User: The target is a KilA-N DNA-binding domain-containing protein: MTKLMQIDNEHLEKKIYQVRGQKVMLDSDLAELYGVETSALNRQVKRNIERFPSDFMMRLTESEFQNLTCQIGISSSVHGGRRKPPYVFTELGVSMLSSVLNSERAIKINIEIMRAFVKMRAITAIHGEFSTRLAELEKTVKTQGGSIDFILDLIDREMKKKRIGFKPGKKDDDA

The starting binder is a nanobody, numbered sequentially like the target: QVQLVESGGGLVQPGRSLRLSCAASGYTGTFILMAWYRQAPGKQRELVASIDDDGDAKYADSVKGRFTISRDNGKNTVYLQMNSLKPEDTAVYYCNVDSTDYWGQGTQVTVSS

Reply: All structures and binding effects here are computed estimates that only experiments could confirm.

User: The first round mutates the binder's Asp52 to His, Asp54 to Asn and Lys58 to Trp. Both aspartates form salt bridges with the target's Lys46, Asp54 also with Arg59 and Lys84, while Lys58 grazes Lys46 and Arg47. I claim this improves binding. Agree or disagree?

Reply: Disagree; it is predicted to bind far worse, so the starting design remains the parent. No reliable pose emerges. Removing two negative charges beside a positive patch is the likely cause.

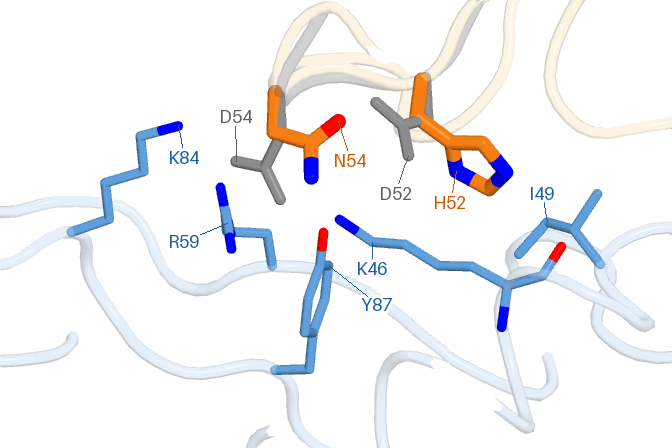
Asp52 to His and Asp54 to Asn, overlaid on the parent's pose, with old side chains gray, new ones orange and target residues, including Lys46, Arg59 and Lys84, blue. Only one of the repeated predictions is pictured each time, with dashes for its possible hydrogen bonds; the text goes by what most predictions agree on, which may be fewer bonds.

User: Could Tyr27 to Ile with Ile32 to Leu weaken the interaction? Tyr27 brushes the target's Arg20 and Met58, and Ile32 packs against its Ile49, Met57, Met58 and Tyr87.

Reply: Unlikely; predicted binding strengthens, and this becomes the parent. Ile27 makes no lasting contact, Leu32 keeps the target's Met57, Met58 and Tyr87, and the binder's Thr28 gains packing and a backbone hydrogen bond with the target's Arg20. The CDR1 loop may settle better, through either mutation.

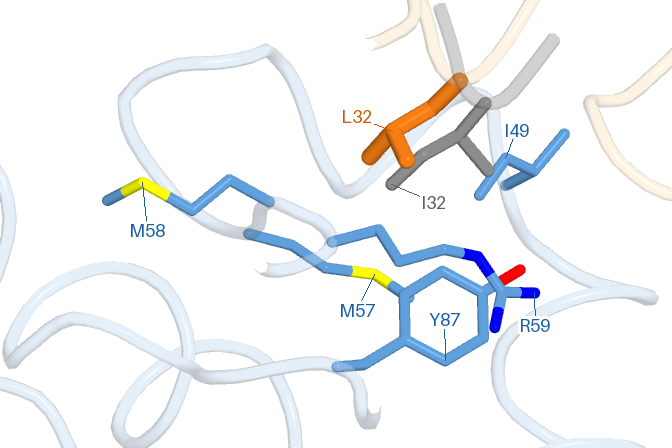
Ile32 to Leu, with the target's Ile49, Met57, Met58 and Tyr87.

User: Phe31 has no stable target contact, and Lys58 only skims the target's Arg47. Is Phe31 to Tyr with Lys58 to Tyr worth it?

Reply: Probably not; binding is predicted to fall. Neither tyrosine holds a contact, and the binder's Asp53 loses its salt bridge to the target's Lys46, perhaps with nothing to compensate.

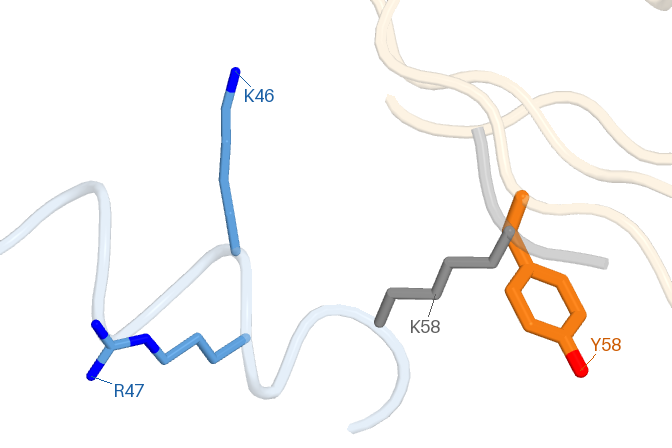
Lys58 to Tyr, with the target's Lys46 and Arg47.

User: Would Asp54 to Trp with Lys58 to Gln raise or lower binding? Asp54 pairs with the target's Lys46, Arg59 and Lys84, and Lys58 lightly touches Arg47.

Reply: Lower it sharply, the predictions say, with no credible pose left. A bulky, neutral ring cannot replace three salt bridges, which makes Trp54 the likelier cause.

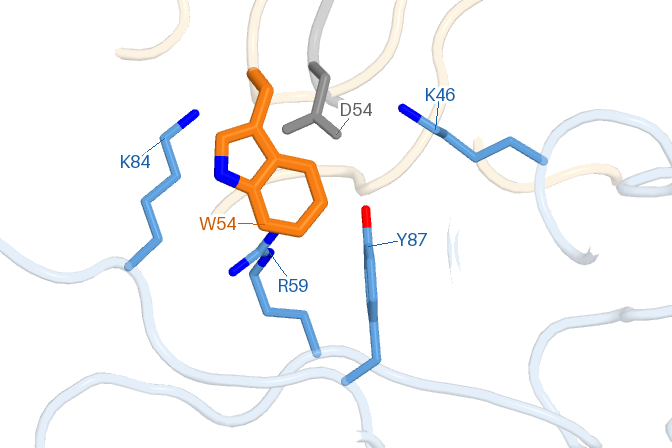
Asp54 to Trp, with the target's Lys46, Arg59 and Lys84.

User: Take Thr28 to Glu, Leu32 to Gly and Ser99 to Asn. On the target, Thr28 holds Arg20, Leu32 lies against Met57, Met58 and Tyr87, and Ser99 grazes Glu50. My claim is that this beats the parent. Agree?

Reply: Disagree; computed binding is much weaker, and the placement becomes uncertain. Glycine has no side chain to cover that hydrophobic patch, though the other mutations may contribute.

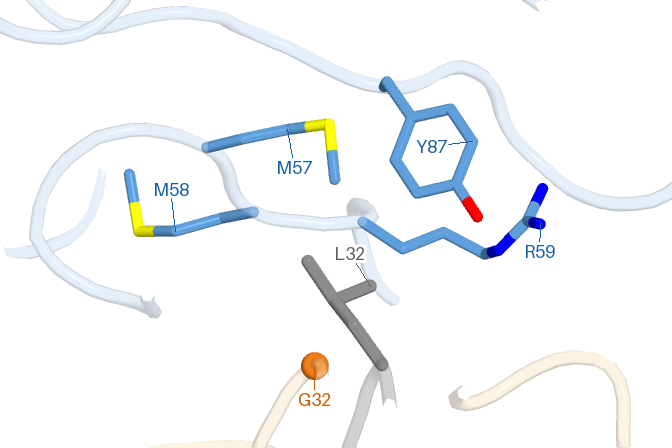
Leu32 to Gly, with the target's Met57, Met58 and Tyr87.

User: Could Thr28 to Ser with Ser99 to Tyr weaken binding? The old residues contact the target's Arg20 and, faintly, Glu50, respectively.

Reply: Yes, it is predicted to. Ser28 preserves both the packing and the backbone hydrogen bond with Arg20, and Tyr99 in CDR3 rests against the target's Ile49 and Glu50. These contacts don't explain the decline.

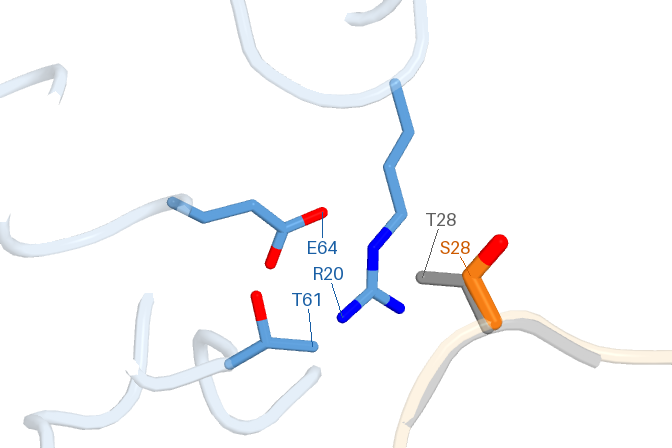
Thr28 to Ser, with the target's Arg20, Thr61 and Glu64.

User: Is Leu32 to Ile with Asp53 to His worthwhile? Leu32 covers the target's Met57, Met58 and Tyr87. Asp53 forms salt bridges with Lys46 and Arg59, and both packs against and hydrogen-bonds to Tyr87.

Reply: Not for binding; little change is expected, so the parent stays. The pose shifts, Ile32 meets the target's Ile49, Pro53, Ser54 and Met57, and His53 keeps only the Tyr87 packing. Other binder residues seem to compensate: Asp54 hydrogen-bonds to Tyr87, Asp56 pairs with Lys46, and Leu33 reaches Glu50.

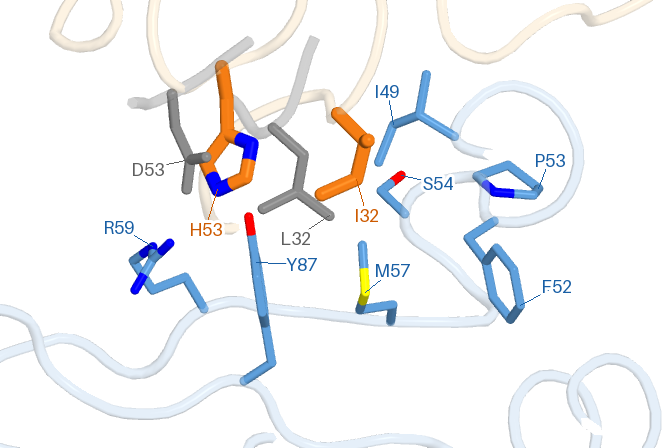
Leu32 to Ile and Asp53 to His, with the target's Ile49, Met57, Arg59 and Tyr87.

User: Would Asp52 to Ile, Asp53 to Glu and Asp98 to Glu together raise or lower binding? On the target, Asp52 pairs with Lys46, Asp53 engages Lys46, Arg59 and Tyr87, and Asp98 leans on Ser54.

Reply: Lower it greatly, by prediction, leaving no trustworthy pose. The glutamates conserve charge, so suspicion falls on Ile52, although their extra length could also matter.

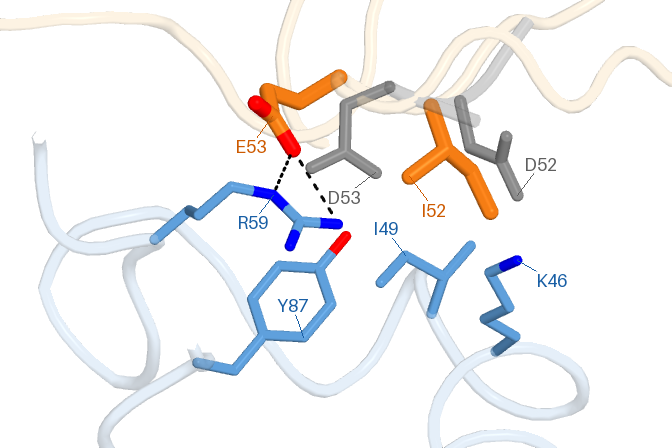
Asp52 to Ile and Asp53 to Glu, with the target's Lys46, Arg59 and Tyr87.

User: Next come Thr28 to Asp, Gly29 to Thr and Asp54 to Val. Thr28 contacts the target's Arg20, Gly29 brushes Thr61, and Asp54 bridges Lys46, Arg59 and Lys84. Suppose I claim a better binder?

Reply: I disagree; modelled binding is far worse, with no dependable pose. Valine leaves those basic residues without their shared partner, and replacing glycine may also strain CDR1.

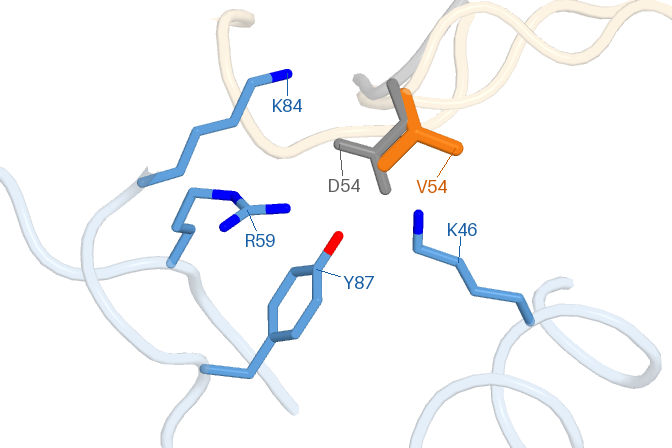
Asp54 to Val, overlaid on the parent's pose, with the target's Lys46, Arg59 and Lys84.

User: Could Met34 to Ala, Lys58 to Tyr and Ser99 to Ala weaken the interaction? Met34 has no consistent contact, while Lys58 and Ser99 just reach the target's Arg47 and Glu50, respectively.

Reply: Unlikely; binding is predicted to improve, making this the new parent. In a shifted pose, Tyr58 packs against the target's Lys46 and Arg47, Ala99 against Glu50 and Pro53, and Ala34 grazes Ile49. The binder's Ala35 and Ser50 also settle on Ile49, with Ser50 hydrogen-bonding to the Lys46 backbone. Thr28 gives up Arg20, and Asp53 its Lys46 salt bridge.

The smaller side chains may let the target's helix sit closer. Tyr58 also appears in round three's weaker prediction, so its value probably depends on the accompanying mutations.

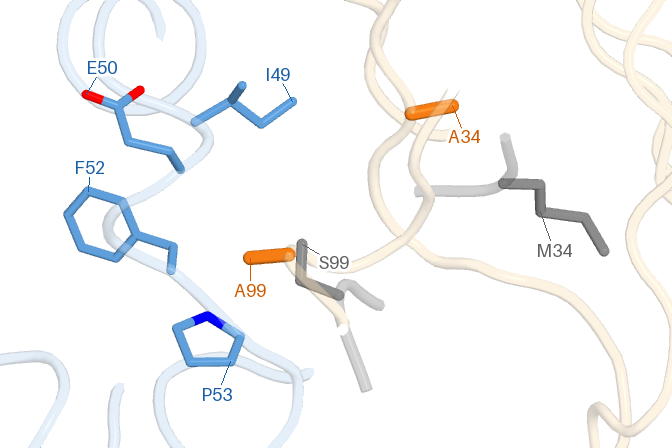
Met34 to Ala and Ser99 to Ala, with the target's Ile49, Glu50 and Pro53.

User: What about Asp52 to Ile, Asp56 to Tyr and Asp98 to Thr? Asp52 packs and pairs with the target's Lys46, which Asp56 skims, and Asp98 lightly touches Phe52, Pro53 and Ser54. Worth it?

Reply: Probably not; a steep fall is predicted, and no convincing pose remains. Three negative charges go, and the Asp52 salt bridge is plausibly the costliest loss.

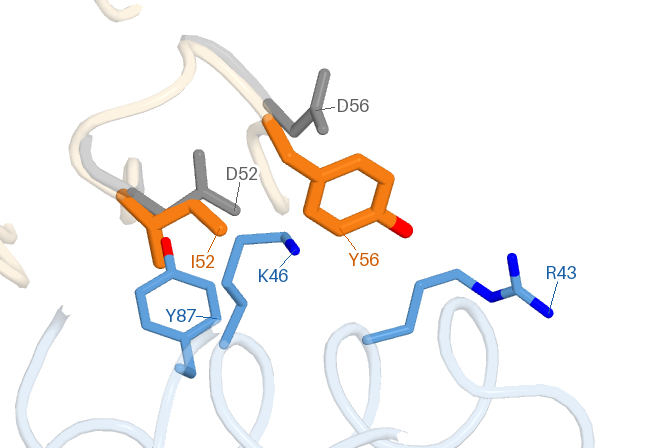
Asp52 to Ile and Asp56 to Tyr, overlaid on the parent's pose, with the target's Arg43, Lys46 and Tyr87.

User: Would Leu32 to Ile with Ile51 to Leu raise or lower binding? Leu32 sits on the target's Met57, Met58 and Tyr87, and Ile51 brushes Lys46 and Ile49.

Reply: Lower it substantially, according to the predictions. The pose moves, Ile32 loses Met58, and Leu51 has no lasting contact. The binder's Asp54 regains the target's Lys46, but Ala35 and Ser50 leave Ile49, and the Ser50 hydrogen bond breaks. Since Ile32 is tolerated in round seven, Leu51 or this parent's different fit may be responsible.

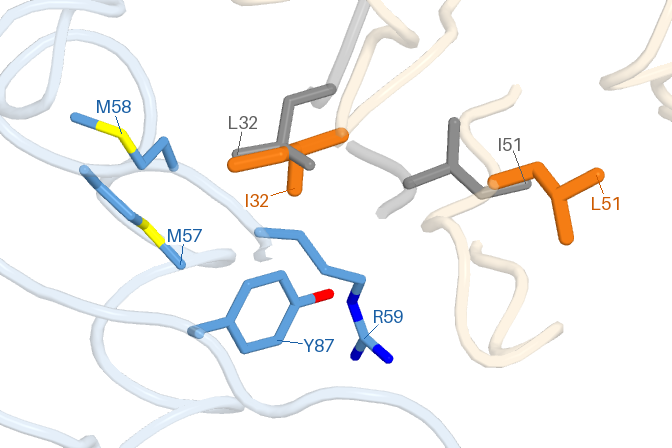
Leu32 to Ile and Ile51 to Leu, with the target's Met57, Met58 and Tyr87.

User: From those same parent contacts, take Leu32 to Trp and Ile51 to Phe. I claim stronger binding. Agree or disagree?

Reply: Disagree; it is computed to be far weaker and finds no clear pose. Tryptophan may crowd the hydrophobic patch, and phenylalanine may distort the base of CDR2.

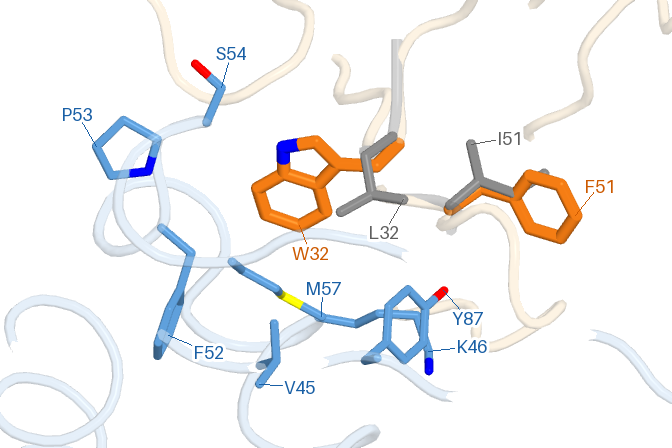
Leu32 to Trp and Ile51 to Phe, overlaid on the parent's pose, with the target's Lys46, Met57 and Tyr87.

User: Could Asp54 to Glu with Asp98 to Ser weaken binding? Asp54 bridges the target's Arg59 and Lys84, and Asp98 skims Phe52, Pro53 and Ser54.

Reply: Yes, a drop is predicted. Ser98 keeps those light contacts, and Glu54 touches both basic residues but pairs only with Arg59. The binder's Asp52 gains a salt bridge to Arg59 but loses its packing on Lys46, while Asp53 lets go of the target's Tyr87. The longer acid probably unsettles this network.

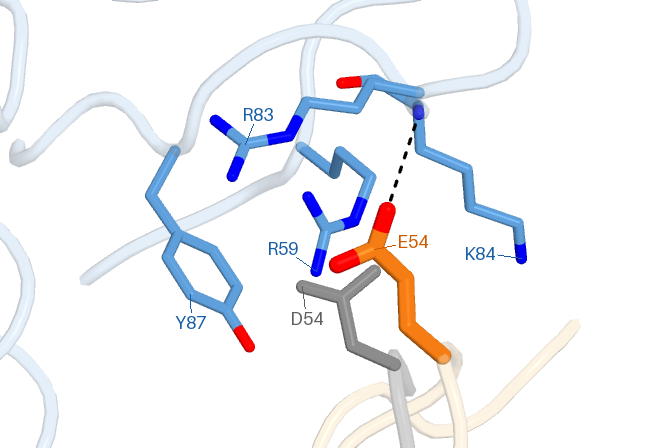
Asp54 to Glu, with the target's Arg59, Lys84 and Tyr87.

User: Are Ile51 to Pro, Asp52 to Lys and Tyr58 to Phe worth trying together? Ile51 grazes the target's Lys46 and Ile49, Asp52 pairs with Lys46, and Tyr58 lies against Lys46 and Arg47.

Reply: Probably not; predicted binding plunges. The binder adopts a different pose in which none of the three holds a contact. Lys52 would likely repel Lys46, and proline may disrupt the strand leading into CDR2.

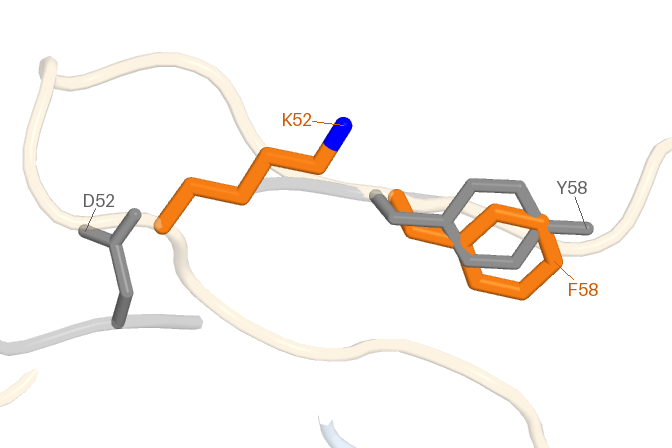
Asp52 to Lys and Tyr58 to Phe, with the parent overlaid on the new pose and no target residue near enough to draw.

User: Would Ser50 to Asp with Tyr58 to Trp raise or lower binding? Ser50 touches the target's Ile49 and hydrogen-bonds to the Lys46 backbone, and Tyr58 packs against Lys46 and Arg47.

Reply: A large decrease is expected. The pose slides, with Asp50 pairing with the target's Arg43 and Arg47, and Trp58 resting on Arg43. The binder's Leu33 reaches Lys46 and Arg47 and Asp53 regains Lys46, but Leu32 loses its whole hydrophobic patch. The new salt bridges apparently cannot make up for that.

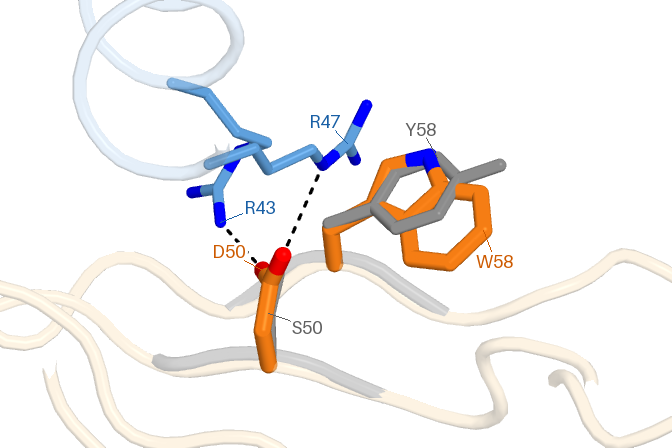
Ser50 to Asp and Tyr58 to Trp, with the parent overlaid on the new pose, and the target's Arg43 and Arg47.

User: Consider Leu32 to Val, Tyr58 to Leu and Asp98 to His. On the target, Leu32 covers Met57, Met58 and Tyr87, Tyr58 meets Lys46 and Arg47, and Asp98 brushes Phe52, Pro53 and Ser54. I claim this beats the parent. Agree?

Reply: Disagree; it is predicted to bind much worse. Leu58 contacts the target's Arg43, Lys46 and Arg47, His98 hydrogen-bonds to the Ser54 and Met57 backbones, and the binder's Leu33 and Tyr37 add packing. However, Val32 reaches only Arg59 and Tyr87, Ser50 leaves Ile49, and Asp53 stops packing against Tyr87. Valine may be too short to span the methionines.

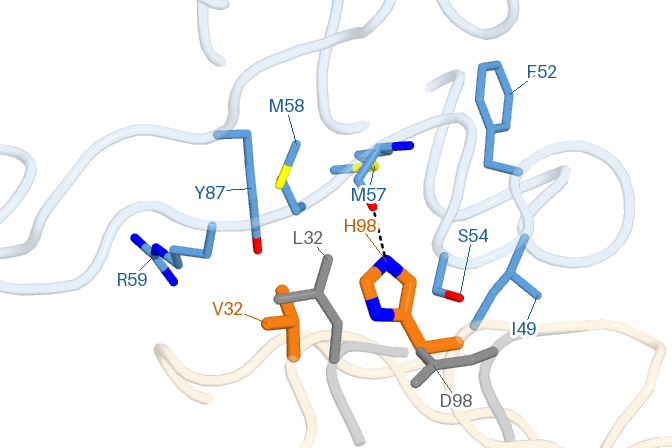
Leu32 to Val and Asp98 to His, with the target's Ser54, Met57, Met58, Arg59 and Tyr87.

User: Which design is best overall, and what does this target want?

Reply: The round-ten design, carrying Tyr27 to Ile, Ile32 to Leu, Met34 to Ala, Lys58 to Tyr and Ser99 to Ala, is predicted to bind far better than the start, with a moderately confident interface.

Its sequence is: QVQLVESGGGLVQPGRSLRLSCAASGITGTFLLAAWYRQAPGKQRELVASIDDDGDAYYADSVKGRFTISRDNGKNTVYLQMNSLKPEDTAVYYCNVDATDYWGQGTQVTVSS

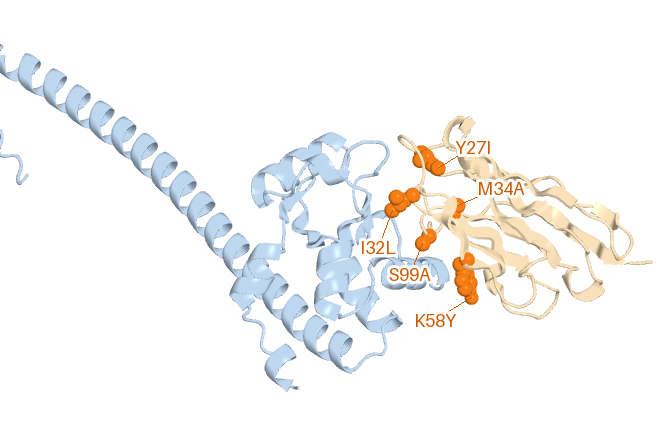
The final complex, with the target pale blue, the binder pale orange and the mutated side chains as orange spheres.

The predictions favor short acidic side chains in the binder's CDR2: Asp52 facing the target's Lys46, and Asp54 facing Arg59 and Lys84. Asp53 engages Arg59, Lys84 and Tyr87 but appears more replaceable. They also favor binder Leu32 over the target's Met57, Met58 and Tyr87, with Leu33, Ala35 and Ser50 around its Ile49. Small Ala34 and Ala99 work in combination with Tyr58, which lies against the target's Lys46 and Arg47.

They disfavor removing the negative charge at binder position 52 or 54, a much smaller or larger residue at 32, replacing Ile51, and adding salt bridges at the expense of hydrophobic packing. Because every round combines mutations, these preferences for individual positions remain inferences.